The target is an SCP-2 sterol transfer family protein from Micromonosporaceae.

Target sequence: MSHAADDDIEAFFDRVARFGYEPRLERTSGTMRFEIFDDQRADQETDHWLVTFSRGHLDASRGQHPADTVIRIDRATFRDLITGRANMVENWLRNRVQAFGAPTLLFQFWLIPGLFPGPPDADHPRDFVRRARR

Starting binder sequence: NREKIREAEREAERMRENYPAKLRILKKYWFEAKAVWRASGGDQDARALWLQFKALYEEAYPIAGRLPKEDEEDFREFKRENQ

Predicted structure:
């Protein structure tokens, strides 16, 4: 496993683990596991990251644990999401982000303010949704 | 060039087969979030969640193309109730 190739992804999940409490998710509990694979090499080991929601409190840890929803995503696409170069809803629609189970946690996760960077949508009348500028 | 065209055609077909179901999933969560907002007596966090799912649905259909007529009518009804 390449150390340099995983630093940004690990840093993202460390940020999730330190996020603390999101009040918009006060009524949200559940588990979502990211399966991050590499399209370039079929023999590359898939990375597994579990995100836990406990009444609005977030946690993240490495490991292939059972989860309510599993998100399968190519590593390059995941990097584009965490650097603001891609939109989660668009990539879910185009099957580049695949949800096994209900996608509710994925969408709520995507919408947490301050978690994913992205272009500001300053010309949109609502501030509740982050999206790539068209 | 021929291979890229065939891959684009396969991708477009996969997306057409997925889009109605995925739009219905977004619509379902949008309406469920509205029900939570109503049940809460107008809670602002529940309203914010409801509006987030509405915006996700509104963003989805420029990508997916024109909504099915049935979904358009449901969407208009939702907009009327929230204007």

All structures here are computed, and whether a change helps or hurts binding is a prediction that no experiment has checked.

Trial 1 puts tyrosine in place of both Leu26 and Ile63 of the binder, and the result is a poorer predicted binder than the starting design, which remains the baseline. The mutations bring bulky rings into the first and second helix, respectively. Neither design settles into a reliable position on the target, so there are no contacts to explain the difference.

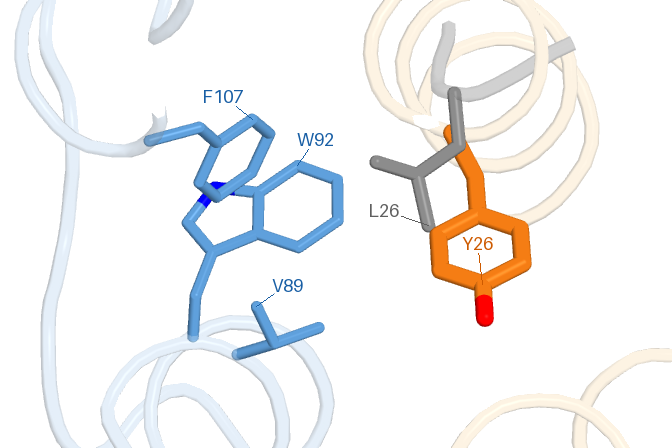
Tyrosine in place of Leu26 with target Val89, Trp92 and Phe107, showing the old side chain in gray, the new one in orange and the target's residues in blue. These views use one predicted model apiece and draw its polar contacts as dashes; a bond that most other predictions lack is treated as absent in the text.

Trial 2, with lysine in place of Tyr29 and isoleucine in place of Asp43, also gives a poorer predicted binder. The first helix gains a positive charge and the loop after it loses a negative one. The binder's placement is still too uncertain to interpret either change.

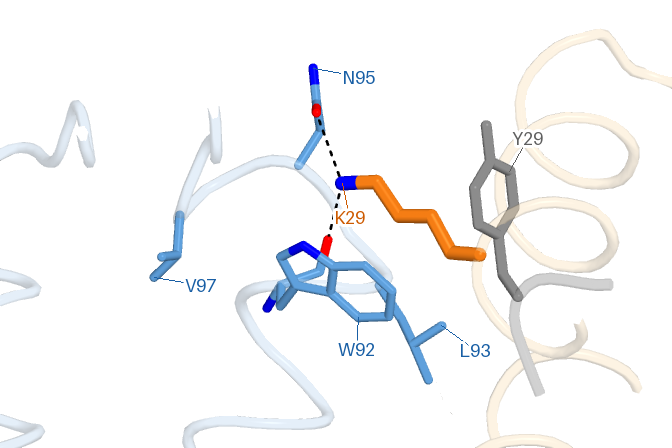
Lysine in place of Tyr29, with the old binder overlaid on the new pose and target Trp92, Leu93, Asn95 and Val97 drawn.

In trial 3, glutamate in place of both Met15 and Lys22 makes for a poorer predicted binder. The first helix becomes more acidic, but again no dependable complex forms from which to read a cause.

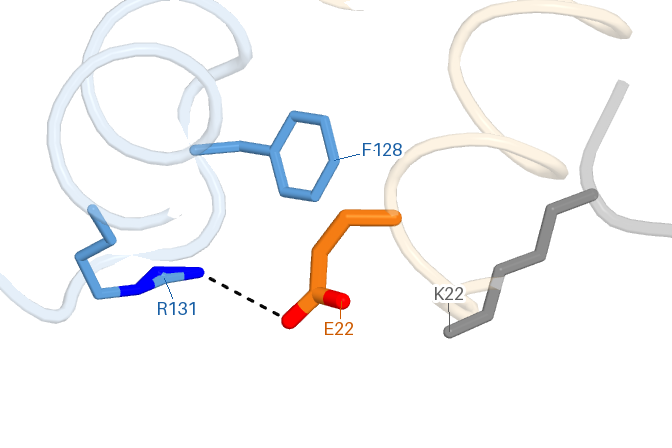
Glutamate in place of Lys22, with the old binder overlaid on the new pose and target Phe128 and Arg131 drawn.

Trial 4 has valine in place of Tyr29 and lysine in place of Glu58. This is a far better predicted binder, and it becomes the baseline. A defined pose now appears, yet Val29 only grazes the target's Thr104, and Lys58, on the second helix, makes no lasting contact. Removing the tyrosine or reversing the charge may help the rest of the binder to seat, but the contacts do not say which.

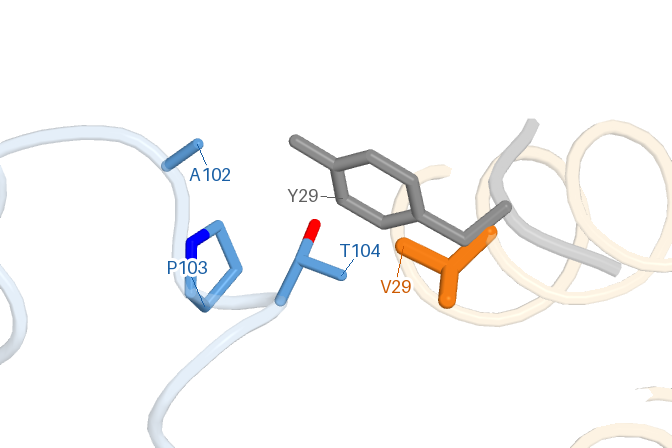
Valine in place of Tyr29, with target Ala102, Pro103 and Thr104.

With histidine in place of Asp45 and glutamine in place of Glu59, trial 5 is a much poorer predicted binder. In the baseline, Asp45 lies against the target's Pro23 and Arg24 and forms a salt bridge with its Arg133. Further along the second helix, Glu59 hydrogen-bonds to target Asn87 and rests on Pro125. Both carboxylates go at once, and the pose becomes unreliable.

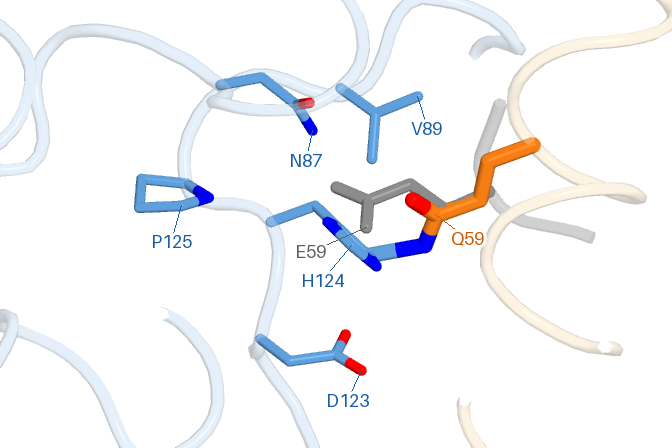
Glutamine in place of Glu59, with target Asn87, Val89 and Pro125 among the residues drawn.

Trial 6 combines histidine in place of Asp45 with leucine in place of Phe53, and is a poorer predicted binder than the baseline. Phe53 fits against a largely nonpolar patch formed by the target's Phe107, Gln108 and Leu111. The variant docks differently, with Leu53 on target Val89 and Trp110 and His45 on target Gly118. The aromatic ring may help hold the original orientation.

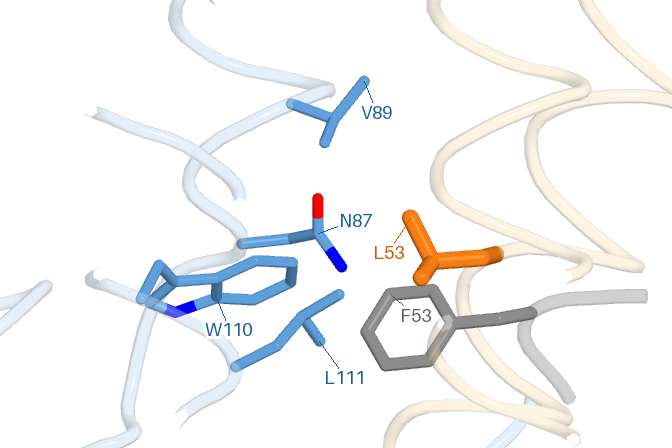
Leucine in place of Phe53, with the old binder overlaid on the new pose and target Asn87, Val89, Trp110 and Leu111 drawn.

Trial 7 pairs leucine in place of Ala12 with histidine in place of Asp45, yielding a better predicted binder and a new baseline. Position 12, in the first helix, has no persistent target contact either way. His45 stays on the target's Pro23 but gives up Arg24 and the bridge to Arg133. Elsewhere the packing is reshuffled: Val29 reaches target Phe107, for example, and Leu56 trades target Val89 and Leu111 for Trp110. None of this clearly explains the gain. Since histidine is tolerated here, though, suspicion for the two preceding losses falls on Gln59 and Leu53.

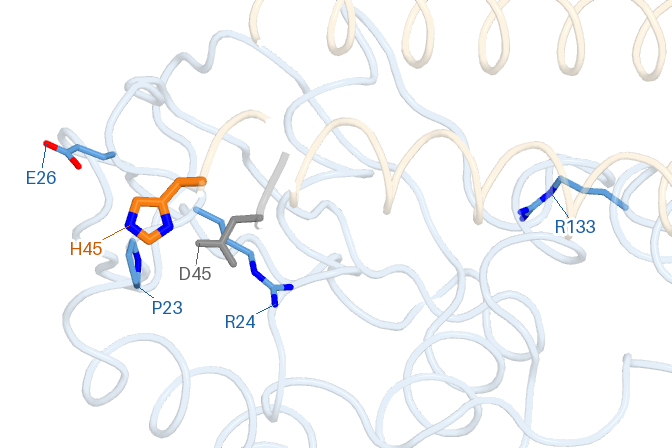
Histidine in place of Asp45, with target Pro23, Arg24, Glu26 and Arg133.

In trial 8, glycine in place of Ala46 and glutamate in place of Leu56 produce a far poorer predicted binder. Ala46 has no regular partner, but Leu56 sits against the target's Phe107 and Trp110, and the variant has no trustworthy pose. Burying a carboxylate against those rings is probably costly, and glycine may also loosen the second helix.

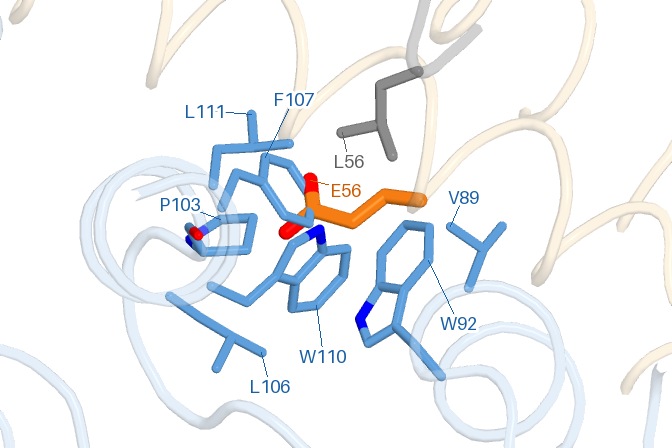
Glutamate in place of Leu56, overlaid on the earlier pose, with target Phe107, Trp110 and Leu111 among the residues drawn.

Serine in place of Ala60 and valine in place of Leu67 make trial 9 a much poorer predicted binder. Ala60 just brushes the target's Val89 and Leu93, while Leu67 lies across its Glu90, Leu93 and Arg94. The binder no longer docks consistently. Valine has less reach and suits a helix less well, and serine brings a hydroxyl to a greasy spot, so either could be responsible.

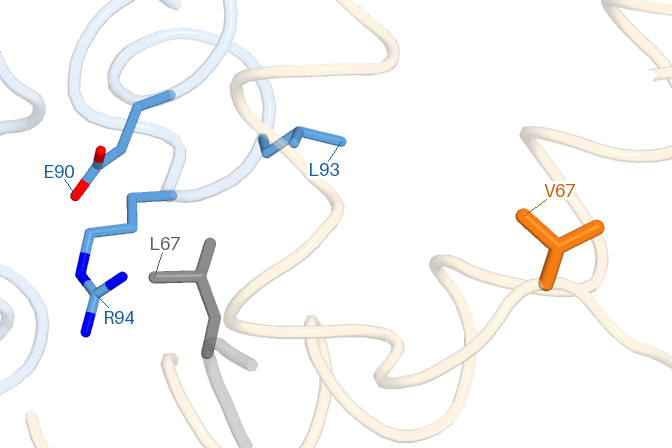
Valine in place of Leu67, overlaid on the earlier pose, with target Glu90, Leu93 and Arg94.

Trial 10 introduces glutamine in place of Ser40 and leucine in place of Asp74, and predicted binding is essentially unchanged, so the baseline stands. Gln40, late in the first helix, makes only glancing contact with the target's Arg27, which serine did not reach. Neither aspartate nor leucine at 74 engages the target steadily in this complex, which fits the lack of effect.

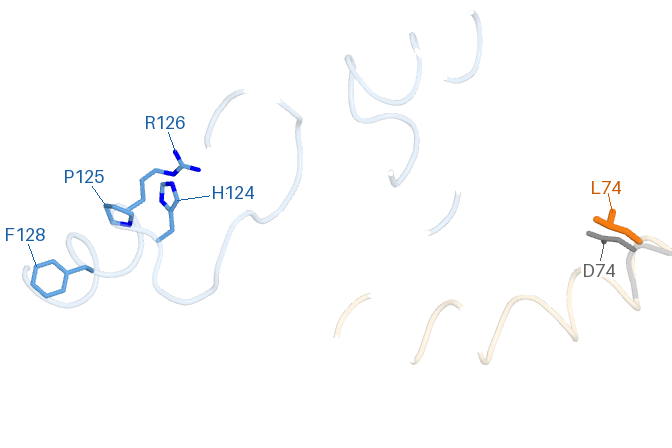
Leucine in place of Asp74, with target His124, Pro125, Arg126 and Phe128.

Trial 11, with phenylalanine in place of His45 and tyrosine in place of Ala60, is a far poorer predicted binder. Both rings find partners: Phe45 leaves the target's Pro23 for Arg24 and Pro113, and Tyr60 presses on its Glu90 and Leu93. But the binder shifts, Leu26 comes off target Trp92, and Asp43 loses its salt bridge to target Arg27. The added bulk seems to win local packing at the expense of the overall fit.

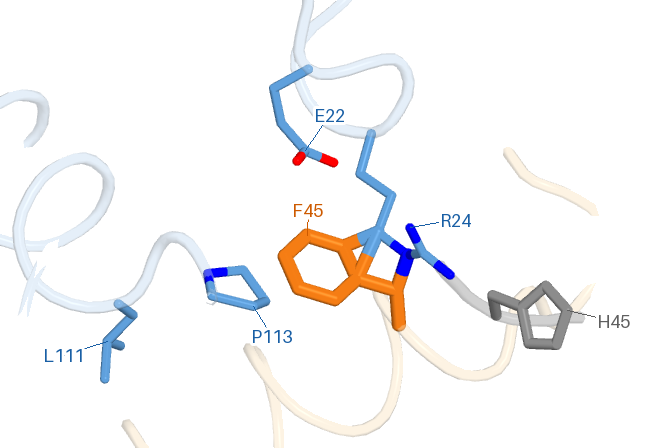
Phenylalanine in place of His45, with the old binder overlaid on the new pose and target Glu22, Arg24, Leu111 and Pro113 drawn.

In trial 12, isoleucine in place of Val29 and alanine in place of Ile63 give a much poorer predicted binder. Ile29 keeps the target's Phe107 and adds Thr104. Ala63, however, cannot reach target Glu90 and Leu93, which Ile63 covered. The pose slides and the nearby salt bridge from Arg66 to target Glu90 breaks, making the shortened side chain at 63 the likelier cause.

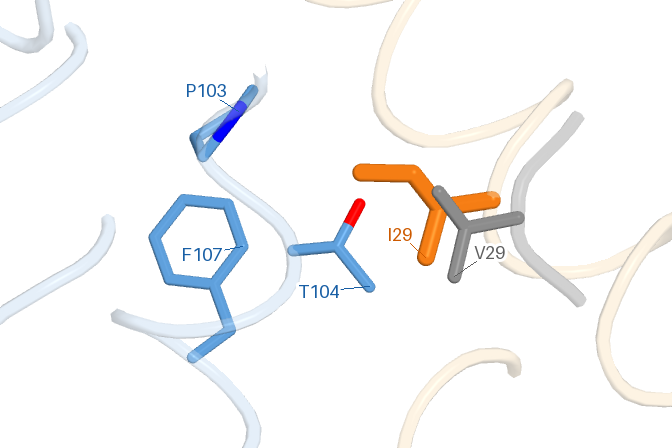
Isoleucine in place of Val29, with target Pro103, Thr104 and Phe107.

Trial 13 brings phenylalanine in place of Val29 and methionine in place of His45. The pair makes a better predicted binder and is carried forward as the baseline. Phe29 rests on the target's Pro103 and Thr104, where valine touched Phe107, and Met45 spans target Pro23 and Arg24. Leu49 moves from target Gln108 to Leu25, and Leu56 leaves target Trp110 to regain Val89 and Leu111.

Aromatic rings stack well on proline, and flexible methionine can follow the nonpolar stem of an arginine, so either mutation could contribute. A ring at 29 is evidently no guarantee, since the starting design has tyrosine there and docks unreliably.

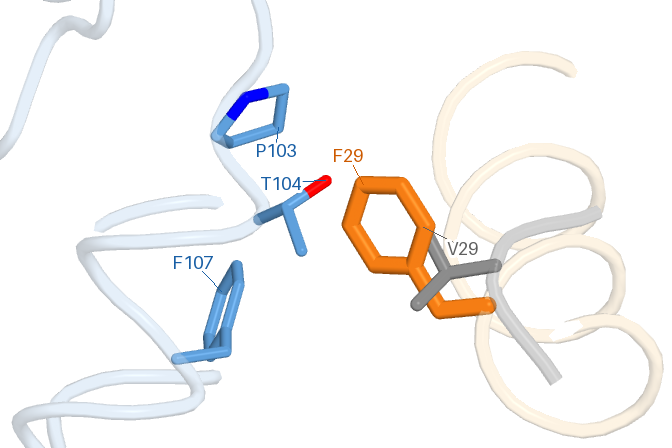
Phenylalanine in place of Val29, with target Pro103, Thr104 and Phe107.

With histidine in place of Met45 and leucine in place of Ala46, trial 14 is a far poorer predicted binder. His45 hydrogen-bonds to the target's Glu26 instead of covering Pro23 and Arg24, while Leu46, like alanine, only skims target Arg27. As the binder shifts, Ala48 and Leu49 lose target Arg24 and Leu25, and Gln52 loses its hydrogen bond to the backbone of target Leu111. Histidine served in an earlier baseline, so the larger residue at 46 may share the blame.

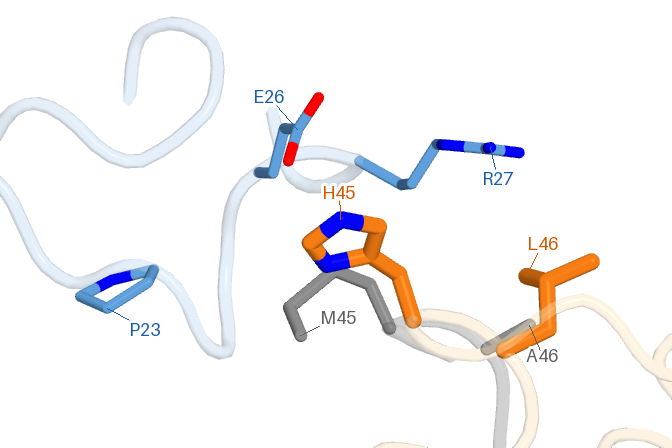
Histidine in place of Met45 and leucine in place of Ala46, with the old binder overlaid on the new pose and target Pro23, Glu26 and Arg27 drawn.

Alanine in place of Leu26 and glutamine in place of Glu59 leave trial 15 a much poorer predicted binder. Leu26 normally packs against the target's Trp92 and Phe107, and Glu59 hydrogen-bonds to its Asn87. No convincing pose survives. Alanine would leave a gap beside the aromatic rings, and glutamine is a weaker hydrogen-bond acceptor than glutamate. Gln59 accompanied the same collapse in trial 5, though it is never tested alone.

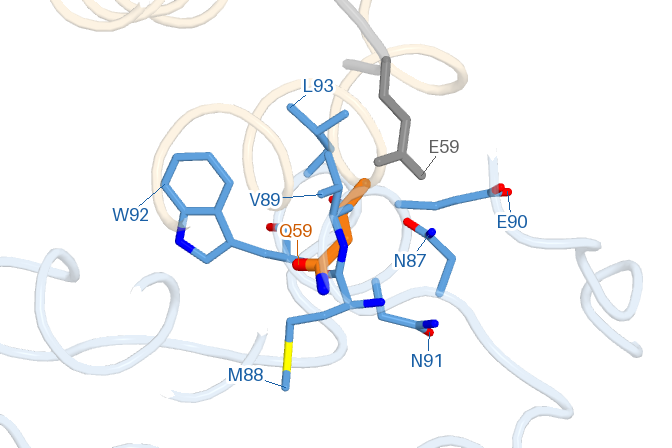
Glutamine in place of Glu59, overlaid on the earlier pose, with target Asn87, Val89 and Glu90 among the residues drawn.

Trial 16 has serine in place of Asp43 and methionine in place of Leu51, and turns out a far poorer predicted binder. From the loop between the helices, Asp43 forms a salt bridge with the target's Arg27, despite lying near its like-charged Glu26. Serine makes no stable contact, and position 51 stays clear of the target with either residue. Leu49 also loses target Leu25, and a bridge that Asp74 makes to target Arg94 in this baseline disappears. The loop's ion pair may therefore steady the wider interface.

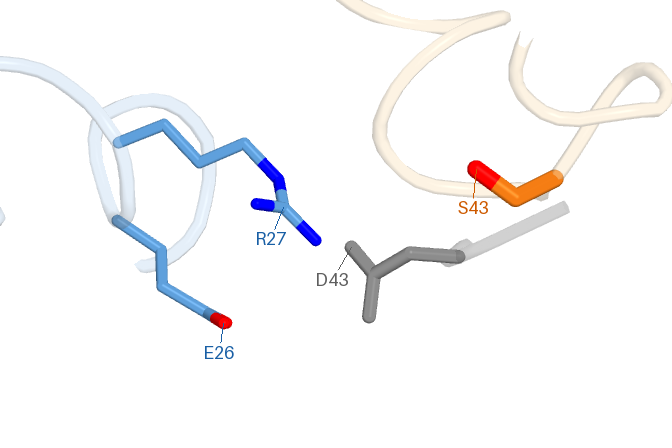
Serine in place of Asp43, with target Glu26 and Arg27.

In trial 17, leucine in place of Met15 and asparagine in place of Asp43 make a much poorer predicted binder. Met15 lies along the target's Arg94, which the shorter leucine scarcely reaches. Asparagine keeps the shape of aspartate without its charge and only brushes target Arg27, while Phe53 and Leu56 both lose target Leu111. Together with the serine result, this suggests that the charge at 43 matters, although Leu15 may add to the loss.

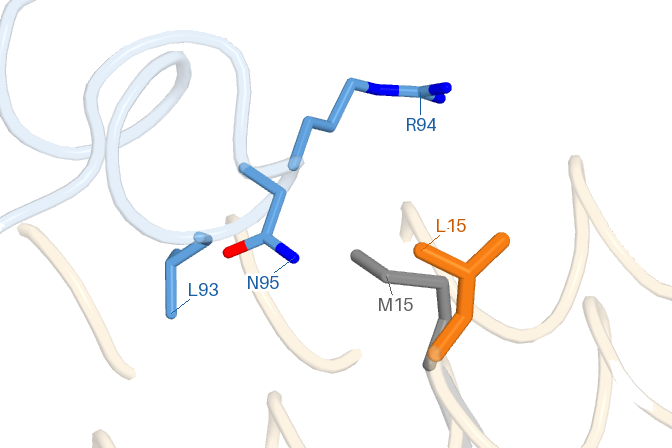
Leucine in place of Met15, with target Leu93, Arg94 and Asn95.

Trial 18, carrying phenylalanine in place of Asn18 and lysine in place of Ala60, is a far poorer predicted binder. Asn18, in the first helix, has no consistent partner, whereas Ala60 lightly touches the target's Val89 and Leu93. The variant's position on the target becomes uncertain. Serine, tyrosine and lysine at 60 have each appeared in a heavy loss, which hints that this spot suits something both small and nonpolar.

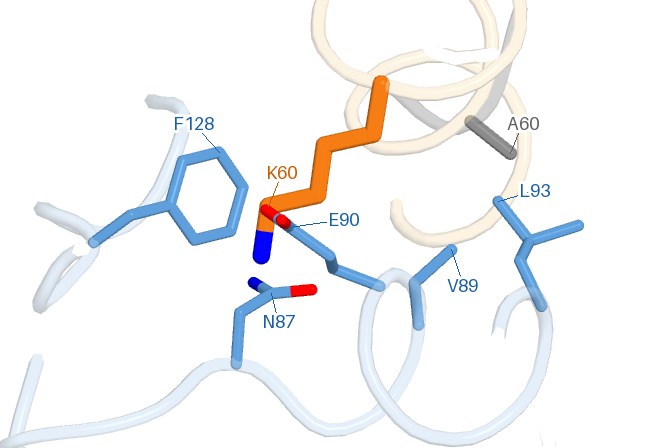
Lysine in place of Ala60, overlaid on the earlier pose, with target Val89, Glu90 and Leu93 among the residues drawn.

Arginine in place of Tyr19 and tyrosine in place of Glu70 make trial 19 a much poorer predicted binder. Tyr19 covers the target's Leu93, while Glu70 sits close to the like charge of its Glu90. Removing that repulsion ought to help, yet the binder finds no secure pose. Trading an aromatic surface for a positive charge beside target Leu93 and Arg94 is a plausible cause, though the new ring at 70 may also fit badly.

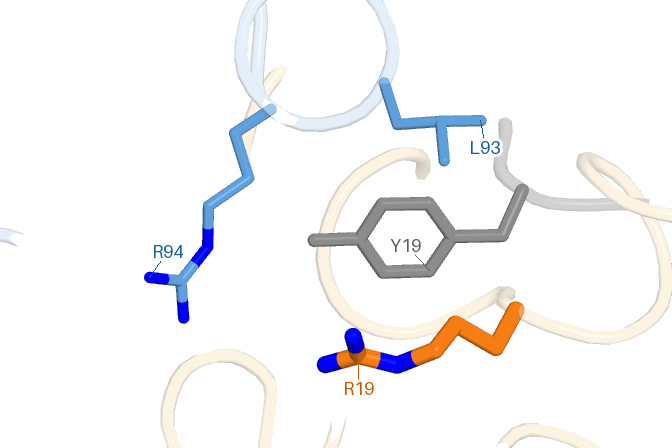
Arginine in place of Tyr19, overlaid on the earlier pose, with target Leu93 and Arg94.

The best design overall comes from trial 13. It carries Leu12, Phe29, Met45 and Lys58, has a confidently modelled interface, and is a far better predicted binder than the start.

Final binder sequence: NREKIREAERELERMRENYPAKLRILKKFWFEAKAVWRASGGDQMARALWLQFKALYKEAYPIAGRLPKEDEEDFREFKRENQ

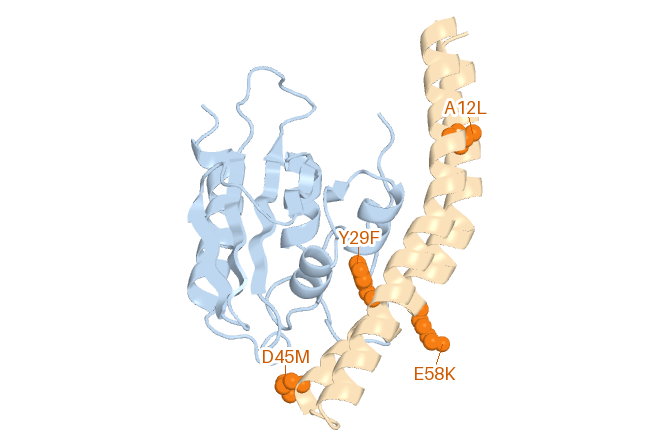
The whole final complex, with the target in pale blue, the binder in pale orange and the side chains that differ from the start as orange spheres.

The predictions favor a binder that lays two helices over the target's nonpolar patch of Val89, Trp92, Leu93, Phe107 and Leu111. Aliphatic side chains at binder positions 26, 56, 63 and 67 and aromatic rings at 19 and 53 supply most of that cover, with a small alanine at 60. At the edges, the preferred combination is Phe29 on target Pro103 and Thr104 and Met45 on target Pro23 and Arg24, with Met15 along target Arg94.

Around this core, the models favor carboxylates at binder positions 43 and 59, facing target Arg27 and Asn87. The modelled interface also uses Gln52 to hydrogen-bond to target Arg24 and the Leu111 backbone, Arg66 to pair with target Glu90, and Asp71 and Asp74 to pair with target Arg94.

Because the mutations come in pairs, each preference is an inference. On that basis, the predictions argue against shrinking the core side chains, putting charge at 19, 56 or 60, neutralizing 43 or 59, or adding bulk whose new contacts push the binder out of position.